The target was ZapA, a cell division protein from Pseudomonadota. The binding site lay on its helices, where exposed hydrophobic side chains sat among charged and polar ones.

Target sequence: MSNTSLGAELQQLSYSLEILIIKEPDIDRKEQLREKLQKVLNIIRELVDANVLAATQEYTKARESVEQVNAKILVAIQDLAKVAETINNVSKALDILEKLLKAAKP

The starting binder was an antibody Fv: VH: EVQLVESGGGLVQPGGSLRLSCAASGFTLNNYYIHWVRQAPGKGLEWVASILPIVDHISYADSVKGRFTISADTSKNTAYLQMNSLRAEDTAVYYCARRPLAGIWVFFGGNFDYWGQGTLVTVSS VL: DIQMTQSPSSLSASVGDRVTITCRASQSIYDFFAWYQQKPGKAPKLLIYSADEKQSGVPSRFSGSRSGTDFTLTISSLQPEDFATYYCQQRYETPVTFGQGTKVEIK

In silico complex, binder last:
């Protein structure tokens, strides 16, 4: 039995994004994926100092959103036709993560 | 303890071949890029090649493309650089270095965090 | 290819001095950037990754920053062991490229 935290889900997302960047042949989609990876990495750094106990609802929604993206990105790694859809899904998860950061500021 | 140990350097004539090894310990190669970086005497650092073993992703500098081949044997936890058609310009200390993929370390966005000691390749008539 | 333009190529300084080294990328590379220290006869050592994060074991006098495509390494109070050559590096894309290096010498 395993529990997944938002931190663990974000580590997995970062790993999966780097694998997808490697496999993606299209220069524009590759660059979009790199931008998303940078944003995910910045959010991980900001979460180290965040007061997530003050934003429990936002934390739960963010964890669930990243968990769903992690499942979909595994499909895109096997089928690069899904990369454009995956970029959109990561963008939506990033929006939710930004809301968490805003709510979790001291 | 993380270590990288290069070997296989030496003196070789132009047009000759050498195979360098980068033996890793304290980590498994799978989720790390292994990079070869060289430094000619009195000069700066020049990237040569990289491999990511888990997906066999390989890249080369233009200056070595077609002459050098990077590979990895994960069962021996070792990366290799096969250098063919060597030129005087290839004379350098050759370092191997690792870079963790994102998500492998606590503080993400890692760079070349561990380097070997280097092995000298001299290409001379 | 992404060009990394490092300056100065050398500098002389005294123990206790504040030292600043700059590096400019020829295009946006976000934070896929690092600073390395190299002493004679030794391999390079990672100092700063992700533009401003100190590697474990690096003294607090070292710091990094980014403004757009301009990157800065600062040594707040130079120590005798800091006399070395410093390199910047991008790993946004291959080929990975380094700056030309900055040699820091004792005055």
């Amino acid at each position: 039995m395993s529990n997944t935290s938002l931190g663990a889900e974000l580590q997995q997302l970062s790993y999966s994004l780097e694998i997808l960047i490697i496999k993606e042949p299209d220069i524009d989609r590759k660059e979009q994926l790199r931008e998303k990876l940078q944003k995910v990495l910045n959010i991980i750094r900001e979460l180290v100092d965040a007061n997530v106990l003050a934003a429990t609802q936002e934390y739960t929604k963010a964890r669930e959103s990243v968990e769903q993206v992690n499942a979909k990105i595994l499909v895109a790694i096997q089928d690069l036709a899904k990369v454009a859809e995956t970029i959109n899904n990561v963008s939506k998860a990033l929006d939710i993560l930004e809301k968490l950061l805003k709510a979790a500021k001291p | 303890e993380v270590q990288l140990v290069e070997s296989g350097g030496g003196l070789v004539q132009p047009g000759g071949s050498l195979r360098l090894s980068c033996a890793a310990s304290g980590f498994t190669l799978n989720n790390y890029y292994i990079h070869w970086v060289r430094q000619a005497p009195g000069k700066g650092l020049e990237w040569v090649a990289s491999i990511l073993p888990i997906v066999d992703h390989i890249s080369y500098a233009d200056s070595v493309k077609g002459r050098f081949t990077i590979s990895a044997d994960t069962s021996k936890n070792t990366a290799y650089l096969q250098m063919n058609s060597l030129r005087a310009e290839d004379t350098a200390v050759y370092y191997c270095a690792r870079r963790p993929l994102a998500g492998i370390w606590v503080f993400f966005g890692g760079n070349f965090d561990y380097w070997g000691q280097g092995t000298l390749v001299t290409v001379s008539s | 290819d992404i060009q990394m333009t490092q300056s100065p190529s050398s500098l002389s300084a005294s123990v206790g001095d504040r030292v600043t080294i700059t590096c400019r990328a020829s295009q946006s590379i976000y934070d896929f950037f690092a600073w390395y220290q190299q002493k004679p006869g030794k391999a390079p050592k990672l100092l700063i990754y992700s533009a401003d994060e100190k590697q474990s074991g690096v003294p607090s006098r070292f710091s990094g920053s980014r403004s757009g495509t301009d990157f800065t390494l600062t040594i707040s109070s130079l120590q005798p062991e800091d006399f070395a050559t410093y390199y910047c590096q991008q790993r946004y894309e291959t080929p990975v490229t380094f700056g030309q290096g900055t040699k820091v010498e004792i005055k």

Residues are numbered sequentially along each chain, not by an antibody scheme. All structures and binding outcomes here were computed, not measured.

At the start, the heavy chain covered the target's Tyr15, Glu18 and Ile22, with CDR-H3 reaching across to Leu41 and Ile44. The light chain faced the stretch from Glu31 to Arg45. Each step altered the best design so far, called the baseline.

The first change was heavy-chain I58T, at a CDR-H2 isoleucine with no steady target contact. The variant was a poorer predicted binder. Threonine made no steady contact either, but CDR-H3 gained contacts with the target's Leu37 and Leu41 and lost those with Tyr15 by Ile104 and with Ile44 by Phe108. Any effect was probably indirect, and the change was dropped.

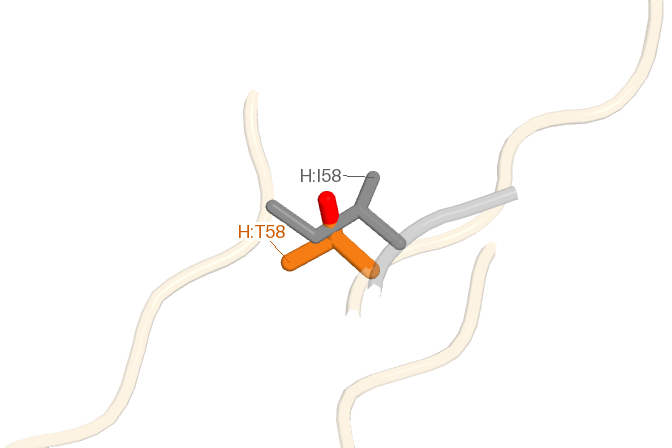
Heavy-chain I58T, with the old side chain gray and the new one orange; target residues, blue in these close-ups, are too distant to appear here. Here and below, any dashes link polar atoms that lie close in one sampled model; the description keeps to bonds found in a majority of the models.

Heavy-chain G103Y replaced a CDR-H3 glycine that only grazed the target's Gln11 and Ser14. The modelled interface deteriorated sharply. No reliable binding pose emerged, perhaps because the ring did not fit or the loop needed glycine's backbone freedom. Glycine stayed.

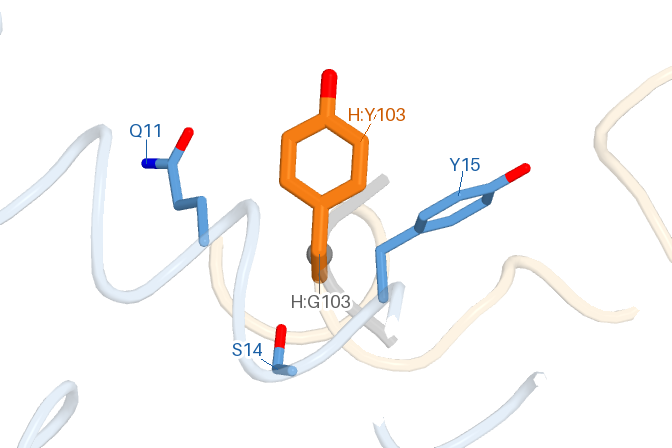
Heavy-chain G103Y beside the target's Gln11, Ser14 and Tyr15.

Light-chain S50R changed a CDR-L2 serine that hydrogen-bonded to the target's Arg45. It was predicted to be neutral and was not kept. The arginine lay against Leu41 and hydrogen-bonded to Asn42, but brought its positive charge close to Arg45. Light-chain Asp31 also lost its salt bridge to Arg45 and a hydrogen bond to Gln38, so gains and losses may have cancelled.

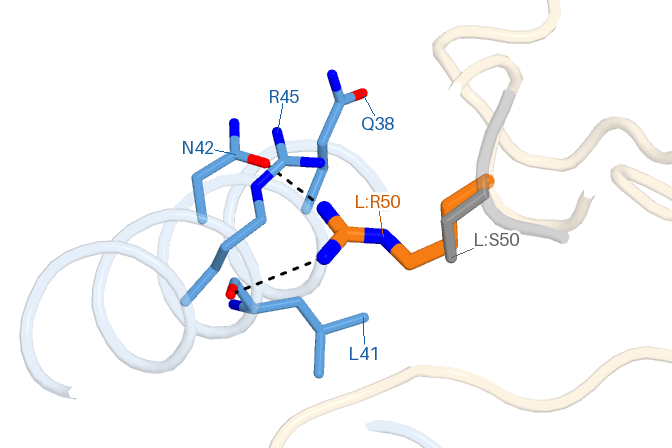
Light-chain S50R with the target's Gln38, Leu41, Asn42 and Arg45.

Next came heavy-chain L101Y, at a CDR-H3 leucine resting on the target's Tyr15 and Glu18. This was expected to reduce affinity greatly. The variant could not be placed with confidence, suggesting too little room for a long, rigid aromatic side chain, and was discarded.

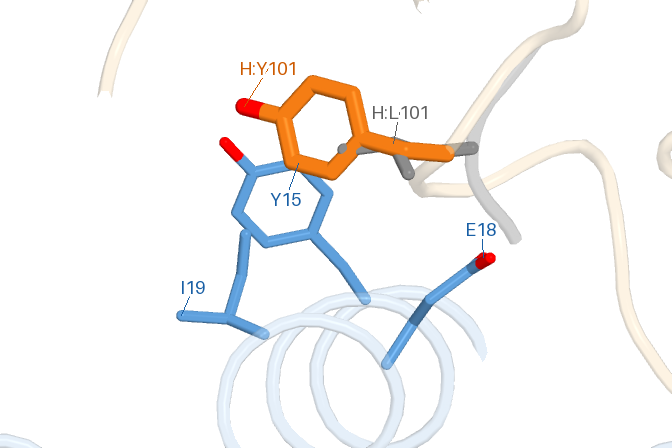
Heavy-chain L101Y, laid onto the earlier pose, near the target's Tyr15, Glu18 and Ile19.

Heavy-chain I54M/V55F/R99Y spanned two loops. In CDR-H2, Ile54 brushed the target's Tyr15 and Ile19, and Val55 brushed Ile19 and Ile22; in CDR-H3, Arg99 formed a salt bridge with Glu18. The result was a far poorer predicted binder, with no dependable pose, and was set aside. Removing Glu18's positive partner was a plausible cause, but crowding from CDR-H2 could also have contributed.

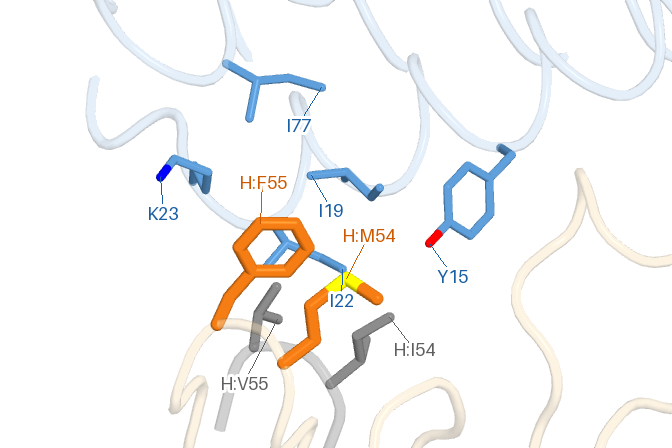
Heavy-chain I54M and V55F near the target's Tyr15, Ile19 and Ile22.

In CDR-L1, light-chain Y30T replaced a tyrosine lying across the target's Glu35 and Gln38. The change was predicted to be strongly deleterious. No convincing pose remained, possibly because threonine was too short to cover those long side chains. The baseline kept its tyrosine.

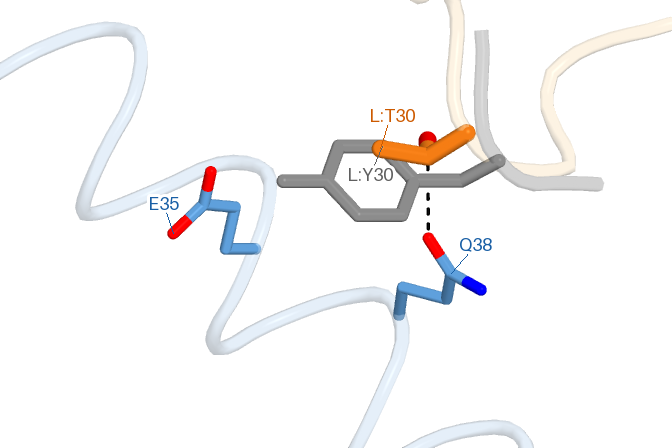
Light-chain Y30T opposite the target's Glu35 and Gln38.

The following step was heavy-chain N31L/I104V/F108I. Asn31 in CDR-H1 touched and hydrogen-bonded to the target's Tyr15, while in CDR-H3 Ile104 leaned on Tyr15 and Phe108 on Leu41 and Ile44. Together, the changes were expected to reduce affinity severely, and none was retained. The pose became uncertain. Shrinking two hydrophobic side chains while removing a polar one may have cost too much, though the blame could not be divided.

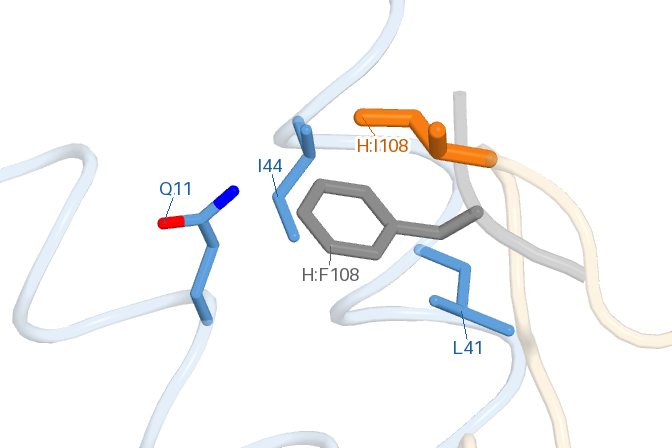
Heavy-chain F108I, laid onto the earlier pose, with the target's Gln11, Leu41 and Ile44.

Heavy-chain Y33F removed the hydroxyl from a CDR-H1 tyrosine that sat against the target's Ile22. The modelled interface improved, and this became the baseline. Phenylalanine kept the Ile22 contact, although heavy-chain Phe108 lost touch with Ile44 and light-chain Asp31 lost its salt bridge to Arg45. The contacts alone did not explain the gain, but a wholly nonpolar ring may have suited this hydrophobic spot better.

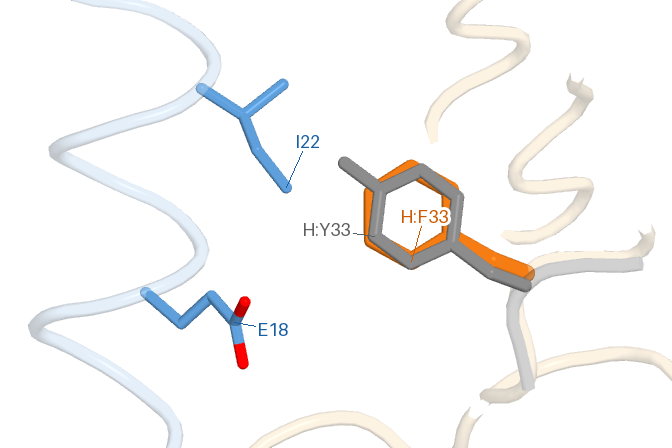
Heavy-chain Y33F beside the target's Glu18 and Ile22.

Heavy-chain H57S/A102Y was then combined with light-chain Y30L. His57 in CDR-H2 touched the target's Ile22, Ala102 in CDR-H3 met Ser14 and Glu18 and made a backbone hydrogen bond to Glu18, and Tyr30 covered Glu35 and Gln38. The combination was a better predicted binder and was carried forward.

Tyr102 preserved alanine's contacts and extended to the target's Leu37 and Leu41. Leu30 still covered Glu35 and Gln38, whereas Ser57 scarcely reached Ile22. Elsewhere, heavy-chain Val55 settled against Ile19, and light-chain Arg91 lost its salt bridge to Glu18. Burying the leucines under a ring was an attractive explanation, but no variant isolated that change.

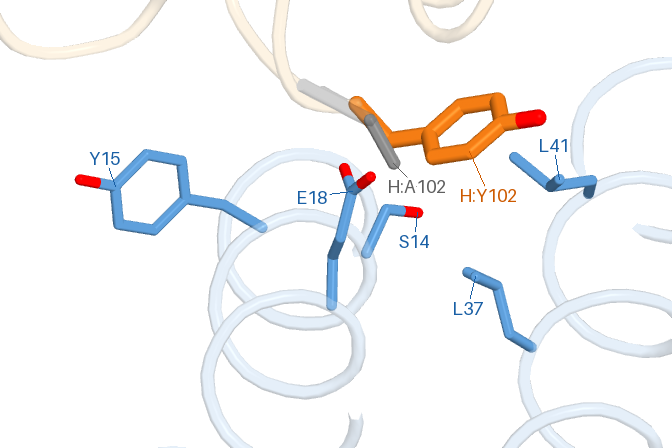
Heavy-chain A102Y among the target's Ser14, Tyr15, Glu18, Leu37 and Leu41.

Light-chain Y92L altered a CDR-L3 tyrosine that lay along the target's Arg34 and made a backbone hydrogen bond to it. The change was predicted to be deleterious and was dropped. Leucine still touched Arg34, but the hydrogen bond disappeared. The flat ring may have held the arginine in a position that favored that bond.

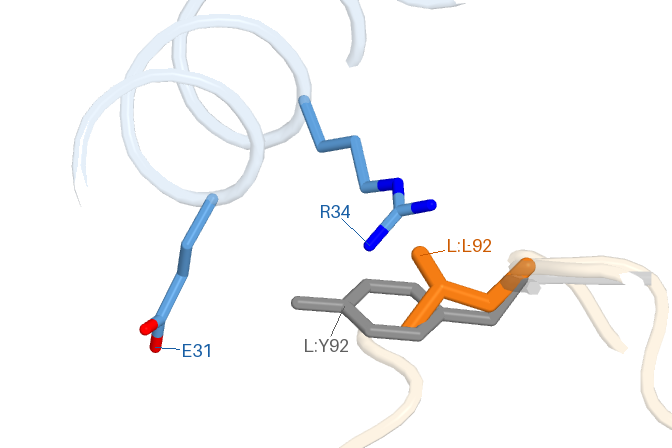
Light-chain Y92L with the target's Glu31 and Arg34.

Another step joined heavy-chain G103L/F107T with light-chain Y92Q. Gly103 lay at the edge of the target's Gln11 and Ser14, Phe107 in the same loop contacted Gln11 and Ile44, and Tyr92 held Arg34. The modelled interface deteriorated badly, leaving the baseline unchanged. No trustworthy pose was found. This fitted the earlier results at positions 103 and 92, though losing the Phe107 ring could also have mattered.

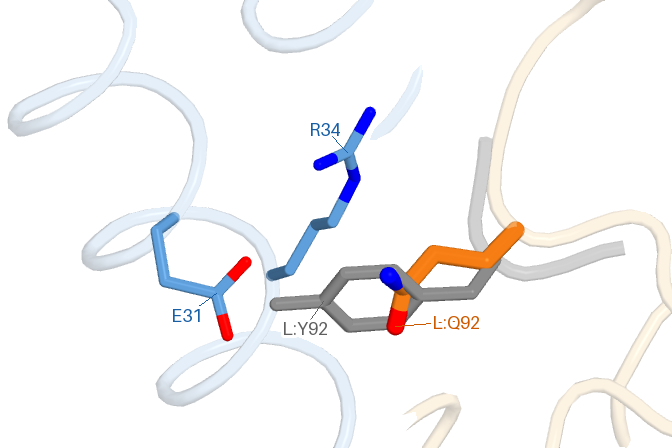
Light-chain Y92Q near the target's Glu31 and Arg34.

Light-chain L30A shortened the leucine now covering the target's Glu35 and Gln38. It gave a much poorer predicted binder, so leucine stayed. Alanine made only glancing contact with Gln38, and heavy-chain Phe107 came away from Ile44. Taken with the threonine result, this suggested that position 30 needed the reach of a leucine or tyrosine.

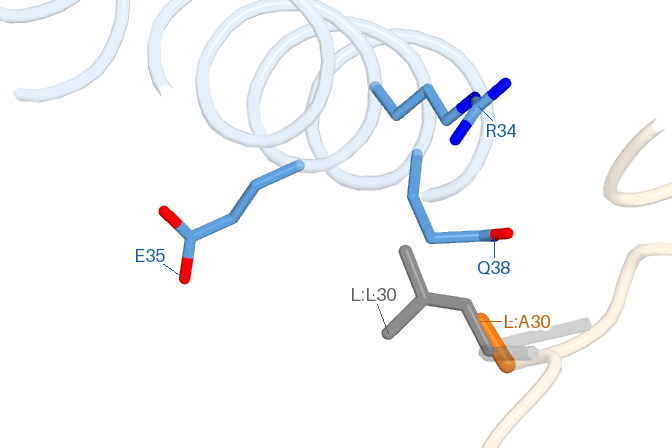
Light-chain L30A facing the target's Arg34, Glu35 and Gln38.

Heavy-chain L101P returned to the CDR-H3 leucine on the target's Tyr15 and Glu18. It was expected to enhance affinity and entered the baseline. Proline kept the Tyr15 contact, heavy-chain Phe33 now touched Glu18, and Tyr102 gained a backbone-to-backbone hydrogen bond with Tyr15. Heavy-chain Asn31, meanwhile, lost its hold on Tyr15. Compact and conformationally restricted, proline may have shaped the loop for a close fit where tyrosine had been too bulky.

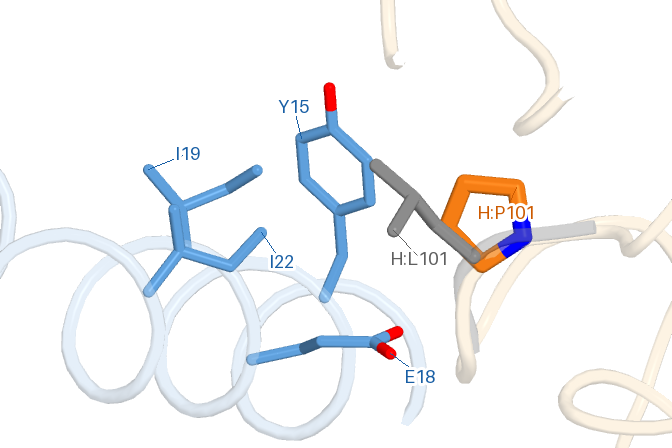
Heavy-chain L101P with the target's Tyr15, Glu18, Ile19 and Ile22.

In heavy-chain I58T/I104L/V106P, Ile58 had no steady target contact, while in CDR-H3 Ile104 rested on the target's Tyr15 and Val106 skimmed Gln11. The set was predicted to be neutral and was not adopted. None of the new residues touched the target consistently. The Ile104 contact therefore seemed dispensable here, unless another change compensated.

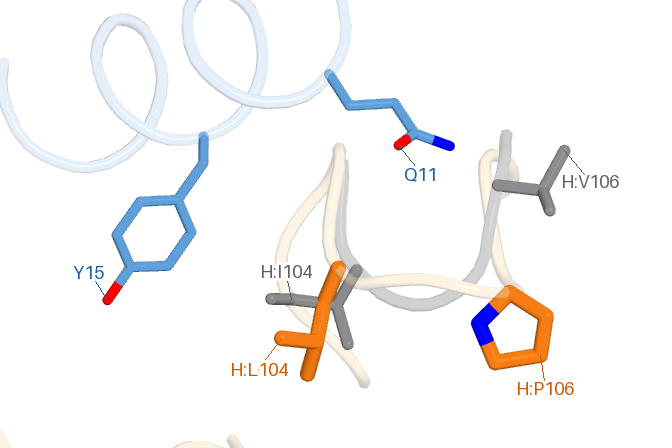
Heavy-chain I104L and V106P near the target's Gln11 and Tyr15.

Light-chain E93D shortened a CDR-L3 glutamate that formed a salt bridge with the target's Arg34. Predicted affinity was about the same, and glutamate stayed. Aspartate kept the bridge and also nestled against Arg34, suggesting that either acid could reach this flexible partner.

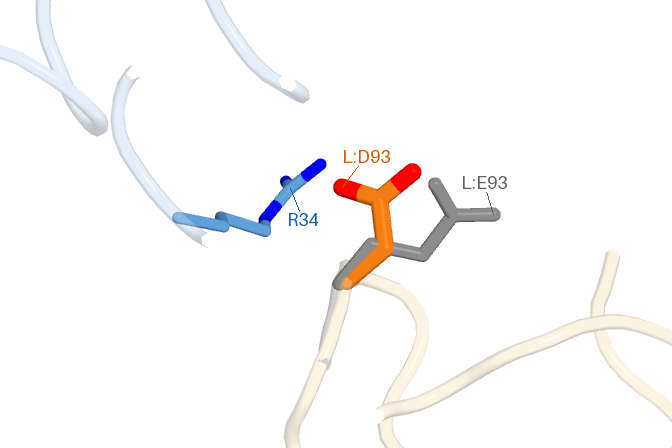
Light-chain E93D beside the target's Arg34.

Light-chain E53S replaced a CDR-L2 glutamate that lay against the target's Arg45 and formed a salt bridge with it. The modelled interface neither improved nor deteriorated appreciably, so the baseline stood. Serine hydrogen-bonded to Arg45 instead; a neutral polar partner was apparently enough.

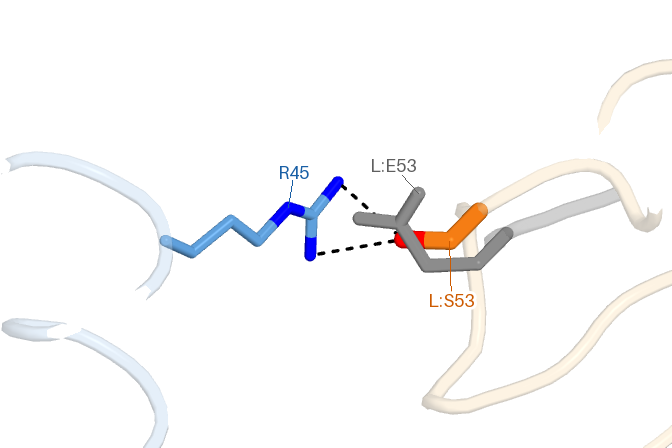
Light-chain E53S beside the target's Arg45.

The best design overall carried heavy-chain Y33F/H57S/L101P/A102Y and light-chain Y30L. It was a far better predicted binder than the start, with moderate confidence in its modelled interface.

Final sequence: VH: EVQLVESGGGLVQPGGSLRLSCAASGFTLNNYFIHWVRQAPGKGLEWVASILPIVDSISYADSVKGRFTISADTSKNTAYLQMNSLRAEDTAVYYCARRPPYGIWVFFGGNFDYWGQGTLVTVSS VL: DIQMTQSPSSLSASVGDRVTITCRASQSILDFFAWYQQKPGKAPKLLIYSADEKQSGVPSRFSGSRSGTDFTLTISSLQPEDFATYYCQQRYETPVTFGQGTKVEIK

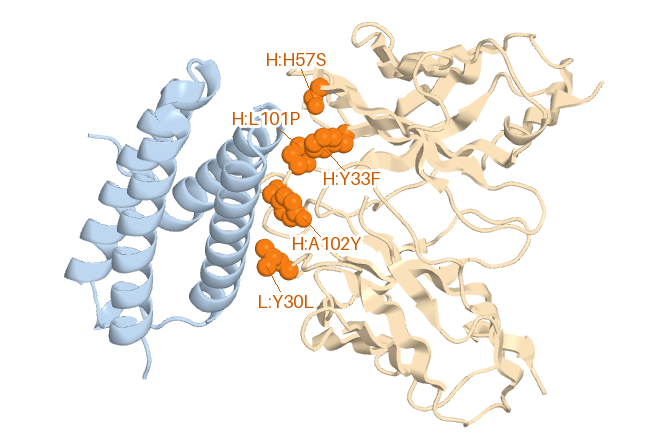
The final complex, with the target pale blue, the binder pale orange and side chains that differ from the start as orange spheres.

For this target, the predictions favored a close-fitting CDR-H3 with hydrophobic support around it. They preferred compact proline at heavy-chain 101 against the target's Tyr15, glycine at 103, and phenylalanine at heavy-chain 33 over Glu18 and Ile22. The best design also placed heavy-chain Tyr102 across Ser14, Glu18, Leu37 and Leu41 and paired Arg99 with Glu18, although neither position was tested alone. Heavy-chain Val55 on Ile19 and Phe107 on Val48 added further hydrophobic cover.

On the light chain, the predictions favored a sizeable side chain such as leucine at 30, over the target's Glu35 and Gln38, and tyrosine at 92 against Arg34, with Asp31 and Phe32 still meeting Gln38 and Leu37. The partners of the target's arginines were more flexible: either acid served at light-chain 93, and glutamate or serine at 53, while arginine at 50 brought no gain. The changes to avoid, by these predictions, were bulky aromatics at heavy-chain 101 or 103, short side chains at light-chain 30, and loss of the ring at light-chain 92.